# Shaping a minibinder for an N-acetyltransferase domain

How does a small helical protein hold a surface where charged and oily groups lie side by side? This site, on an N-acetyltransferase domain-containing protein from Gammaproteobacteria, mixes glutamates and a lysine with leucines and tyrosines. Covering the oily groups is favorable, but a charge that loses its water needs a new partner.

Target sequence: MTAAIIRFAKPEEASVISELALRSKGYWGYDPAFLASCKEELTYNESQLSSQTYCVKVAELNEHTITGFFALNFLESEHPELEALFIDPNFVGQGWGKFLLSEAITVAKTYKAKSIKLQSDPFAENFYLANGAVKVAETESHSIPGRFLPLLEICL

Starting binder, 85 residues: SVEEYFRMIEEVVEELVEKLAPVDPHIARQVRRRYEQNKAENPGDPRLVAERMAGIAERVYDFKGLDEEEKEEFVAAFEEIAEAA

Backbone model:
């Protein structure tokens, strides 16, 4: 039997999570220059994993394999942002994204949020739309000036 | 004008980001990102955006345990813009 859980990320897992985010972003075929421009944005540190501002949880298979993670930030408590949801490329297409998103929604509801906001990679937009998100705006990409990304909302 | 109020908000946001960057560069990026999202969603409502930014500044300073006087200055700056808008 496969033992899958979602748990809080440990602060010492910061480098593992950061490397996973970069690998996941690269799964979509982005060139190395673009990935390098995203690296700072995709890098987590121990302070962030220990901070009360964030909820960072990992999906773990068989007690030692991290298949993905999400990060919620609570800068606006009524409208937290899902700032990351990344799946290890080796585990894409197996339902881990929906598993993690369902937990992120549960966490946000526990904090009595009214909605979750997220800026989606274009390759992930349909995943979020299929899981209850609606597009509410577009915002310019921080990583690539002139590139606009969908701003999505999941109402709770 | 709406554009003038957003320029005023943006100036305060950039100053806030500048103060936060040496403390926690990730949270500084997220503050700027949140501003851009609020503006994009509410492009005709600088009052609402300023009010939300005041709340964000307050939460960030409280969560990071930062200087109370600086917190009050940023919150007041955003609130003054909200009141005028």
């Amino acid at each position: 039997m496969t033992a899958a859980i979602i748990r809080f990320a440990k602060p010492e897992e910061a480098s593992v999570i950061s490397e996973l985010a970069l690998r996941s972003k690269g799964y979509w075929g982005y060139d190395p220059a673009f990935l390098a421009s995203c690296k700072e944005e995709l890098t987590y540190n121990e302070s962030q994993l220990s901070s009360q501002t964030y909820c960072v949880k990992v999906a773990e298979l068989n007690e030692h394999t991290i298949t993905g993670f999400f990060a919620l930030n609570f800068l606006e408590s009524e409208h937290p942002e899902l700032e990351a949801l990344f799946i290890d490329p080796n585990f894409v297409g197996q339902g881990w994204g929906k598993f993690l998103l369902s937990e992120a929604i549960t966490v946000a509801k526990t904090y009595k949020a009214k909605s979750i906001k997220l800026q989606s990679d274009p390759f992930a937009e349909n995943f979020y739309l299929a899981n209850g998100a609606v597009k509410v705006a577009e915002t310019e990409s921080h990583s690539i000036p002139g590139r606009f990304l969908p701003l999505l909302e999941i109402c709770l | 004008s709406v554009e003038e109020y957003f320029r005023m908000i943006e100036e305060v946001v950039e100053e806030l980001v500048e103060k936060l960057a040496p403390v926690d560069p990730h949270i500084a990026r997220q503050v700027r990102r949140r501003y851009e999202q609020n503006k994009a969603e509410n492009p005709g409502d600088p009052r609402l955006v300023a009010e939300r930014m005041a709340g964000i500044a307050e939460r960030v300073y409280d969560f990071k345990g930062l200087d109370e006087e600086e917190k009050e200055e940023f919150v007041a700056a955003f609130e003054e813009i909200a009141e005028a808008a």

All structures and outcomes here are computed predictions, not laboratory measurements. The binder meets the target with its second and third helices, and each step mutates the working design, the best one so far.

## 1. H26M and V60I

How do H26M and V60I affect affinity?

Predicted affinity hardly changes, and neither is kept. In helix 2, binder His26 hydrogen-bonds to target Gln48 and Glu83, whereas methionine only rests against Gln48. In helix 3, the larger Ile60 reaches target Leu75 better, perhaps offsetting that loss.

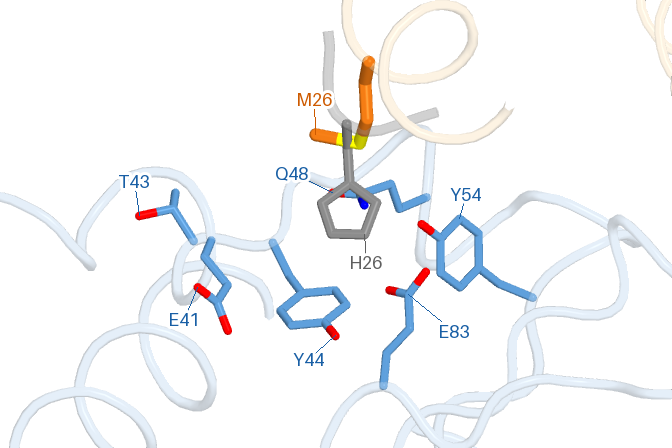
H26M, with the old side chain gray, the new one orange, and target residues including Gln48, Tyr54 and Glu83 blue. The close-ups each come from a single predicted structure, whose polar contacts are dashed; only those that persist from model to model count as bonds in the text.

## 2. H26K and R34Y

How does a binder with H26K and R34Y compare with the working design?

It is predicted to fall far short. The mutations replace binder His26 and Arg34, a helix 2 residue that pairs with target Glu76 and bonds to the backbone of target His79. Losing that hold on the loop may matter, but the variant cannot be placed reliably.

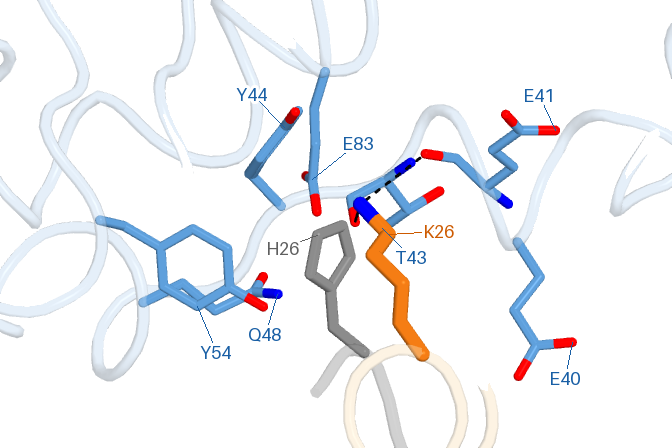
H26K beside target Tyr44, Gln48, Tyr54 and Glu83.

## 3. Q30I and R59M

What happens to binding with Q30I and R59M?

Predicted binding deteriorates sharply. Binder Gln30 in helix 2 hydrogen-bonds to target Asn73, and binder Arg59 in helix 3 to the backbone of target Phe74. Nonpolar side chains cannot replace these bonds, though what they touch instead is uncertain.

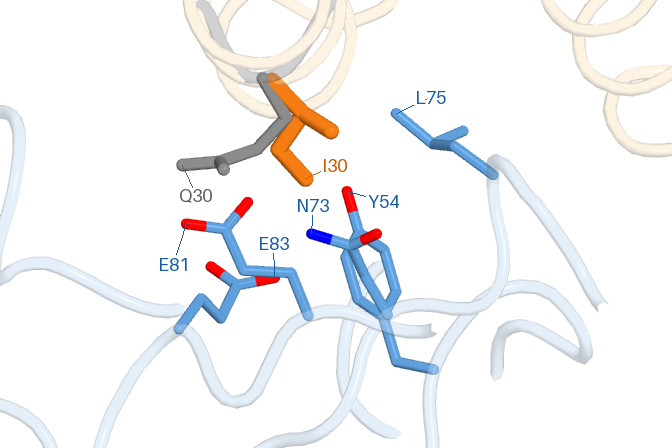
Q30I, overlaid on the earlier pose, near target Tyr54, Asn73 and Glu83.

## 4. R34G and A40N

Do R34G and A40N improve the fit?

No, modelled binding is far worse, with no dependable arrangement. Glycine removes the salt bridge to target Glu76 and may make helix 2 floppier. Binder Ala40 only grazes the target strand around Glu138, so it has less to lose.

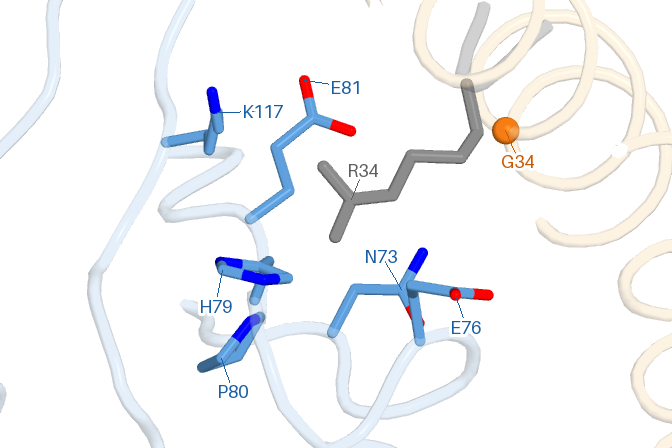
R34G beside target Glu76, His79 and Glu81.

## 5. R29E and R34P

Would R29E and R34P tighten or loosen the grip?

They are expected to loosen it greatly. Binder Arg29 pairs with target Glu40, which a glutamate would tend to repel. Proline removes the contacts of binder Arg34 and can kink a helix. Both explanations are inferences, since no trustworthy complex emerges.

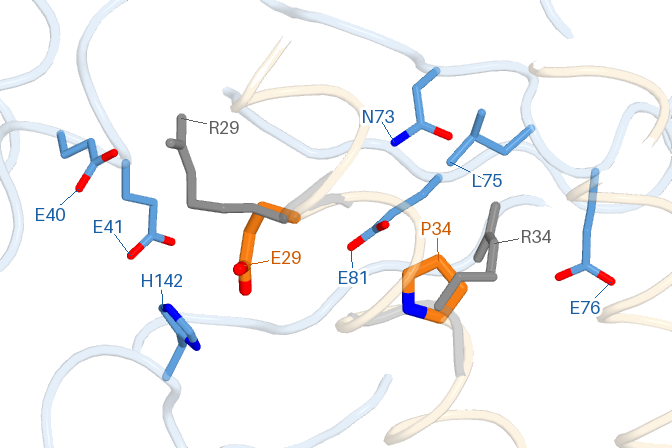
R34P and R29E, overlaid on the earlier pose, near target Glu40 and Glu76.

## 6. R32I and R34I

What do R32I and R34I do to affinity?

Predicted affinity drops steeply. Binder position 32 gives up only a faint touch on target His142. Binder Ile34 lies against target Leu75 and Glu76 but makes neither the salt bridge nor the backbone bond, suggesting that packing cannot replace arginine's polar tip.

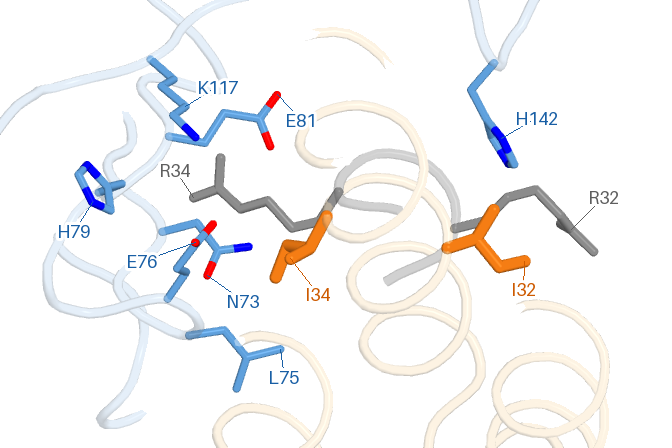
R34I and R32I with target Leu75, Glu76, His79 and His142.

## 7. R29K and I56Y

How does the binder fare with R29K and I56Y?

It is predicted to roughly match the working design, which stays unchanged. Binder Lys29 preserves the salt bridge to target Glu40, so either positive side chain may serve. In helix 3, Tyr56 covers target Leu75 as well as Glu76, while binder Ile27 loses touch with that leucine.

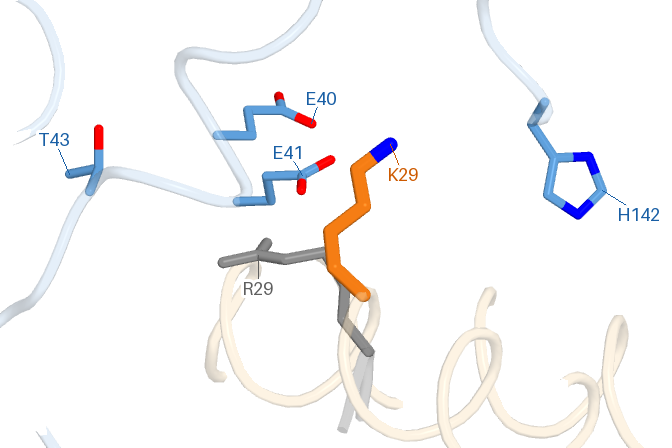
R29K beside target Glu40 and Glu41.

## 8. Q30L and R59E

How does binding respond to Q30L and R59E?

It deteriorates badly in the prediction, and the binder's placement is uncertain. Leucine cannot hydrogen-bond to target Asn73. Glutamate cannot donate arginine's bond to the backbone of target Phe74, and it brings negative charge toward an acidic loop.

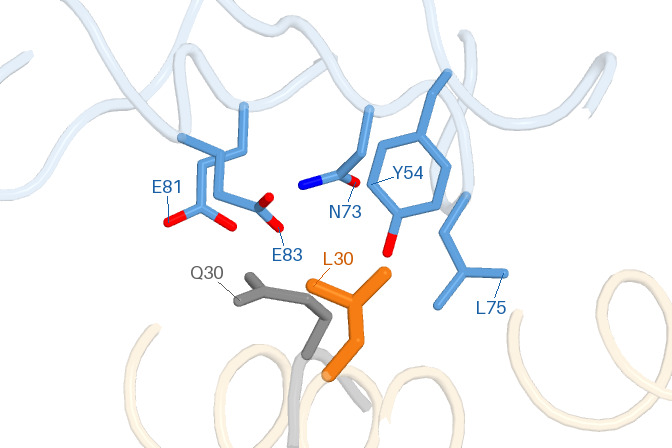
Q30L among target Tyr54, Asn73, Leu75 and Glu83.

## 9. Q37M and E41A

Do Q37M and E41A make the surfaces more complementary?

Yes, predicted binding improves, and both mutations enter the working design. Binder Met37, in helix 2, trades a hydrogen bond to target Glu81 for packing against target Glu81, Lys117 and Leu151. A flexible nonpolar chain plausibly suits the carbon-rich parts of these strand residues. Binder Ala41 gives up a salt bridge to target Lys117 but also removes a negative charge near target Glu153. Neither mutation is tested alone, so the gain belongs to the pair.

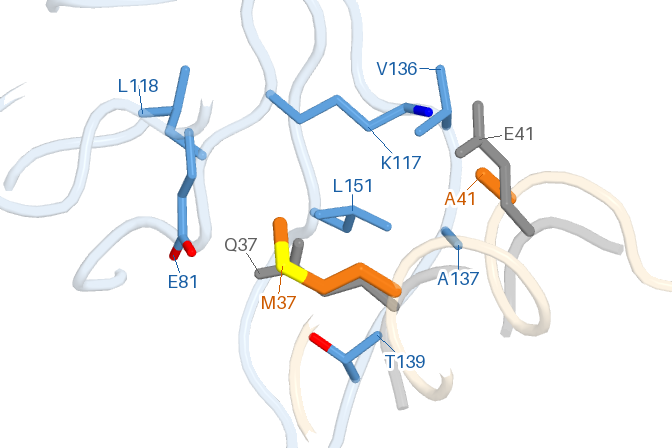
Q37M and E41A against target Glu81, Lys117, Val136 and Leu151.

## 10. R34K and R52M

Is the hold firmer or weaker with R34K and R52M?

It is predicted to be much weaker. In the working design, binder Arg34 and helix 3's Arg52 both engage target Glu76 and His79. The new lysine pairs with target Glu81 instead, and the methionine scarcely reaches Glu76. Leaving that loop without either arginine is the likely cost.

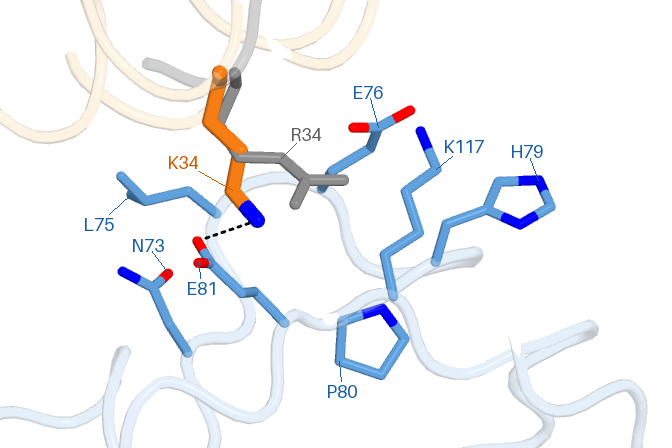
R34K near target Leu75, Glu76, His79 and Glu81.

## 11. H26D and R59L

What is the effect of H26D and R59L on affinity?

Computed affinity falls a long way. Binder Asp26 keeps a hydrogen bond to target Gln48 but not to Tyr54. Binder Leu59 loses arginine's bonds to the backbone of target Phe74 and Leu75, offering little packing in return. The salt bridge from binder Arg29 to target Glu40 also disappears.

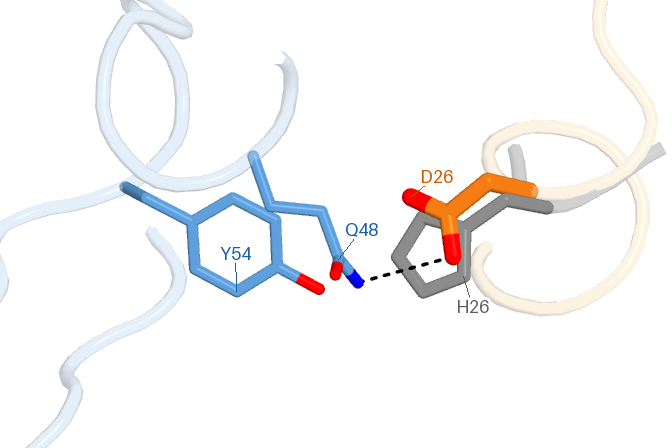
H26D beside target Gln48 and Tyr54.

## 12. R34M and R59V

Where do R34M and R59V leave the binder relative to the working design?

Far behind, according to the prediction. No reliable structure shows the new contacts, but neither nonpolar side chain can reproduce the arginines' hydrogen bonds to the target loop from Phe74 to His79.

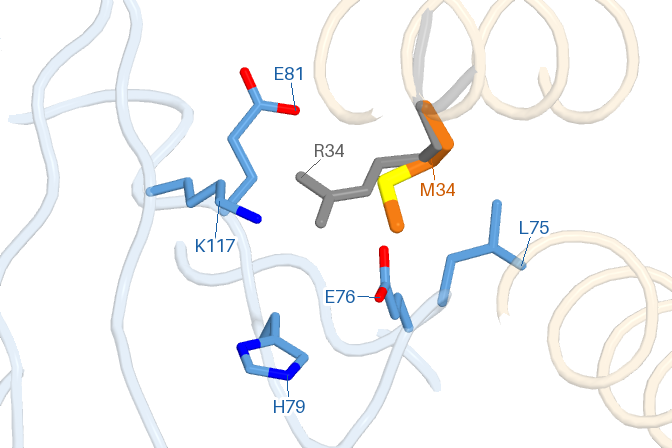
R34M, overlaid on the earlier pose, near target Glu76 and His79.

## 13. Q30R and M37E

What becomes of binding with Q30R and M37E?

Modelled binding deteriorates greatly, and the binder shifts. Its Arg30 forms salt bridges with target Glu41, Glu81 and Glu83, but its Glu37 loses methionine's packing and only brushes target Thr139 and Leu151. New salt bridges evidently do not guarantee a better interface.

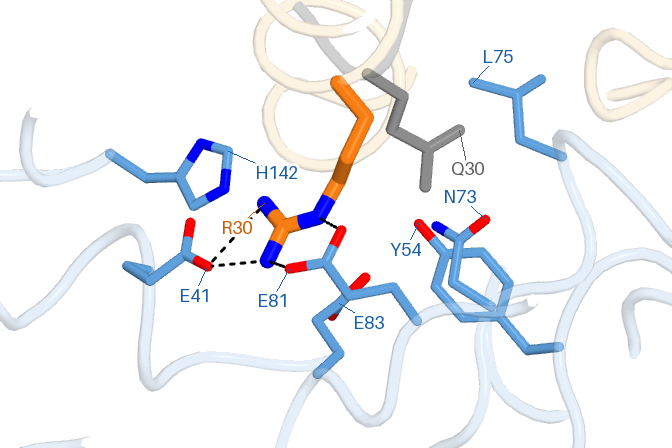
Q30R among target Glu41, Glu81, Glu83 and His142.

## 14. Q30D and R52M

Do Q30D and R52M give a better match to the target?

No, predicted binding worsens. Binder Asp30 hydrogen-bonds to target Tyr54 and Asn73, but sits close to target Glu83, which probably repels it. Binder Met52 again forfeits arginine's bonds to target Glu76 and His79. Either change could be responsible.

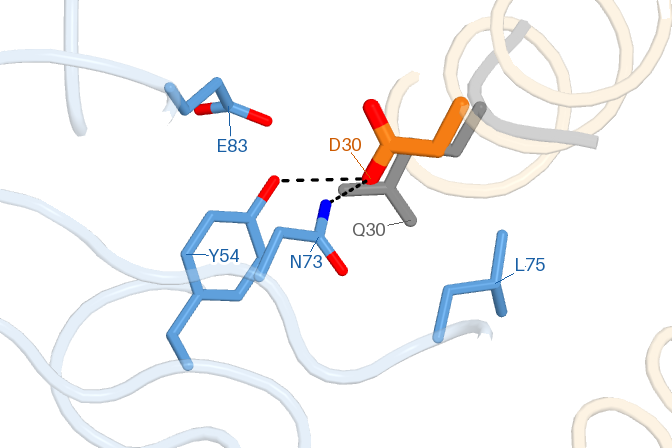
Q30D beside target Tyr54, Asn73 and Glu83.

## 15. H26L and A41W

Would H26L and A41W strengthen or slacken the grip?

They are expected to slacken it severely. Binder Leu26 touches target Gln48 and Tyr54 without histidine's hydrogen bonds. Binder Trp41 spreads over the target strands, including Lys117, Val136 and Leu151, while binder Met37 loses contact with Leu151. The large ring may be crowding out its neighbor.

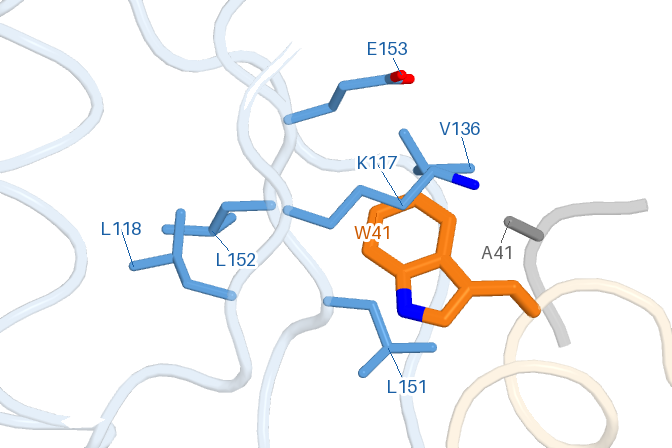
A41W against target Lys117, Val136, Leu151 and Glu153.

## 16. M37R and F63T

How does affinity change with M37R and F63T?

Predicted affinity decreases. Binder Arg37 gains a salt bridge to target Glu81 and a hydrogen bond to target Gln119, but binder Arg33 no longer lies against Glu81, perhaps through competition. In helix 3, the smaller Thr63 keeps contact with target Thr53 and loses Gln52.

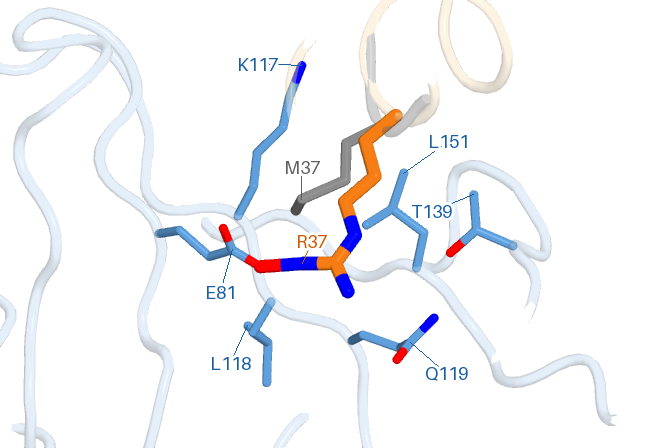
M37R near target Glu81, Gln119, Thr139 and Leu151.

## 17. A41K and F63M

How does a variant with A41K and F63M measure up?

It is predicted to underperform the working design. Binder Lys41 pairs with target Glu153, yet binder Met37 loses contact with target Lys117. Binder Met63 reaches target Thr53 but not Gln52. The lost packing may outweigh the new charge pair.

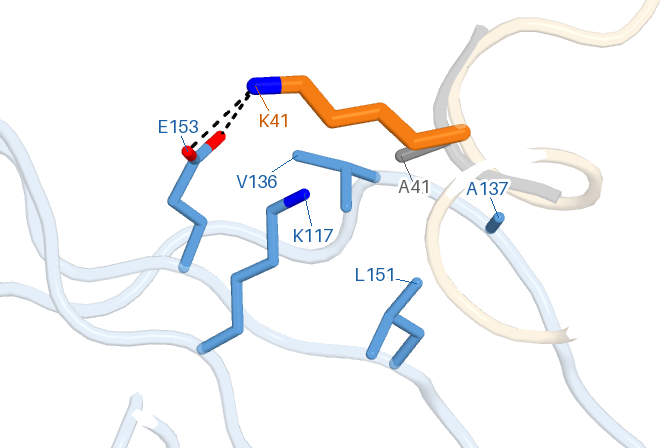
A41K beside target Lys117, Val136 and Glu153.

## 18. Q30R and I56V

What happens when the binder carries Q30R and I56V?

Predicted binding improves, and both mutations are kept. Binder Arg30 lies against target Tyr54, where glutamine made a hydrogen bond, and joins binder Arg33 in pairing with target Glu83. Binder Val56 retains contact with target Leu75 but not Glu76. The gain comes despite hydrogen bonds lost by binder His26 and Arg59. Since step 13 also includes Q30R, its decline plausibly stems from M37E, though Q30R is never isolated.

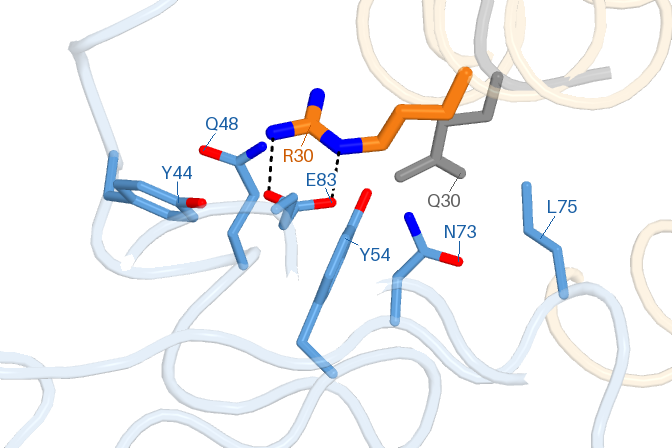
Q30R beside target Tyr54, Asn73 and Glu83.

## The resulting design

The best design carries Q30R, Q37M, E41A and I56V. It is predicted to bind far better than the start, with a confidently modelled interface.

Final sequence: SVEEYFRMIEEVVEELVEKLAPVDPHIARRVRRRYEMNKAANPGDPRLVAERMAGVAERVYDFKGLDEEEKEEFVAAFEEIAEAA

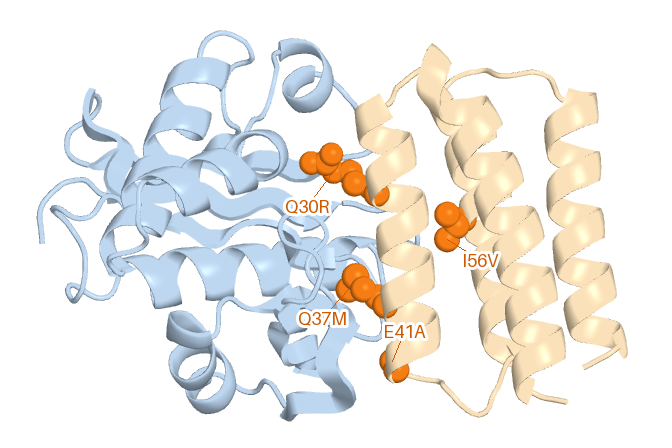
The final complex, with the target pale blue, the binder pale orange and side chains that differ from the start as orange spheres.

## What does this target want from a binder?

The predictions favor arginines facing the target's acids and loop backbone. Binder Arg30 and Arg33 meet target Glu83, with Arg33 also reaching Glu81. Binder Arg34 and Arg52 hold target Glu76 and His79, and binder Arg59 bonds to the backbone of target Phe74. Every variant replacing Arg34, Arg52 or Arg59 does worse, although paired mutations leave individual contributions uncertain.

Around these charges, the predictions favor moderate nonpolar side chains: binder Met37 against target Lys117 and Leu151, a small Ala41 beside it, and binder Ile27 and Val56 against target Leu75. Binder Phe63 covers target Gln52 and Thr53. At binder position 26, histidine serves and methionine appears tolerable.

They argue against acids at binder positions 30, 37 and 59, bulky residues at 41, and glycine or proline in the middle of helix 2.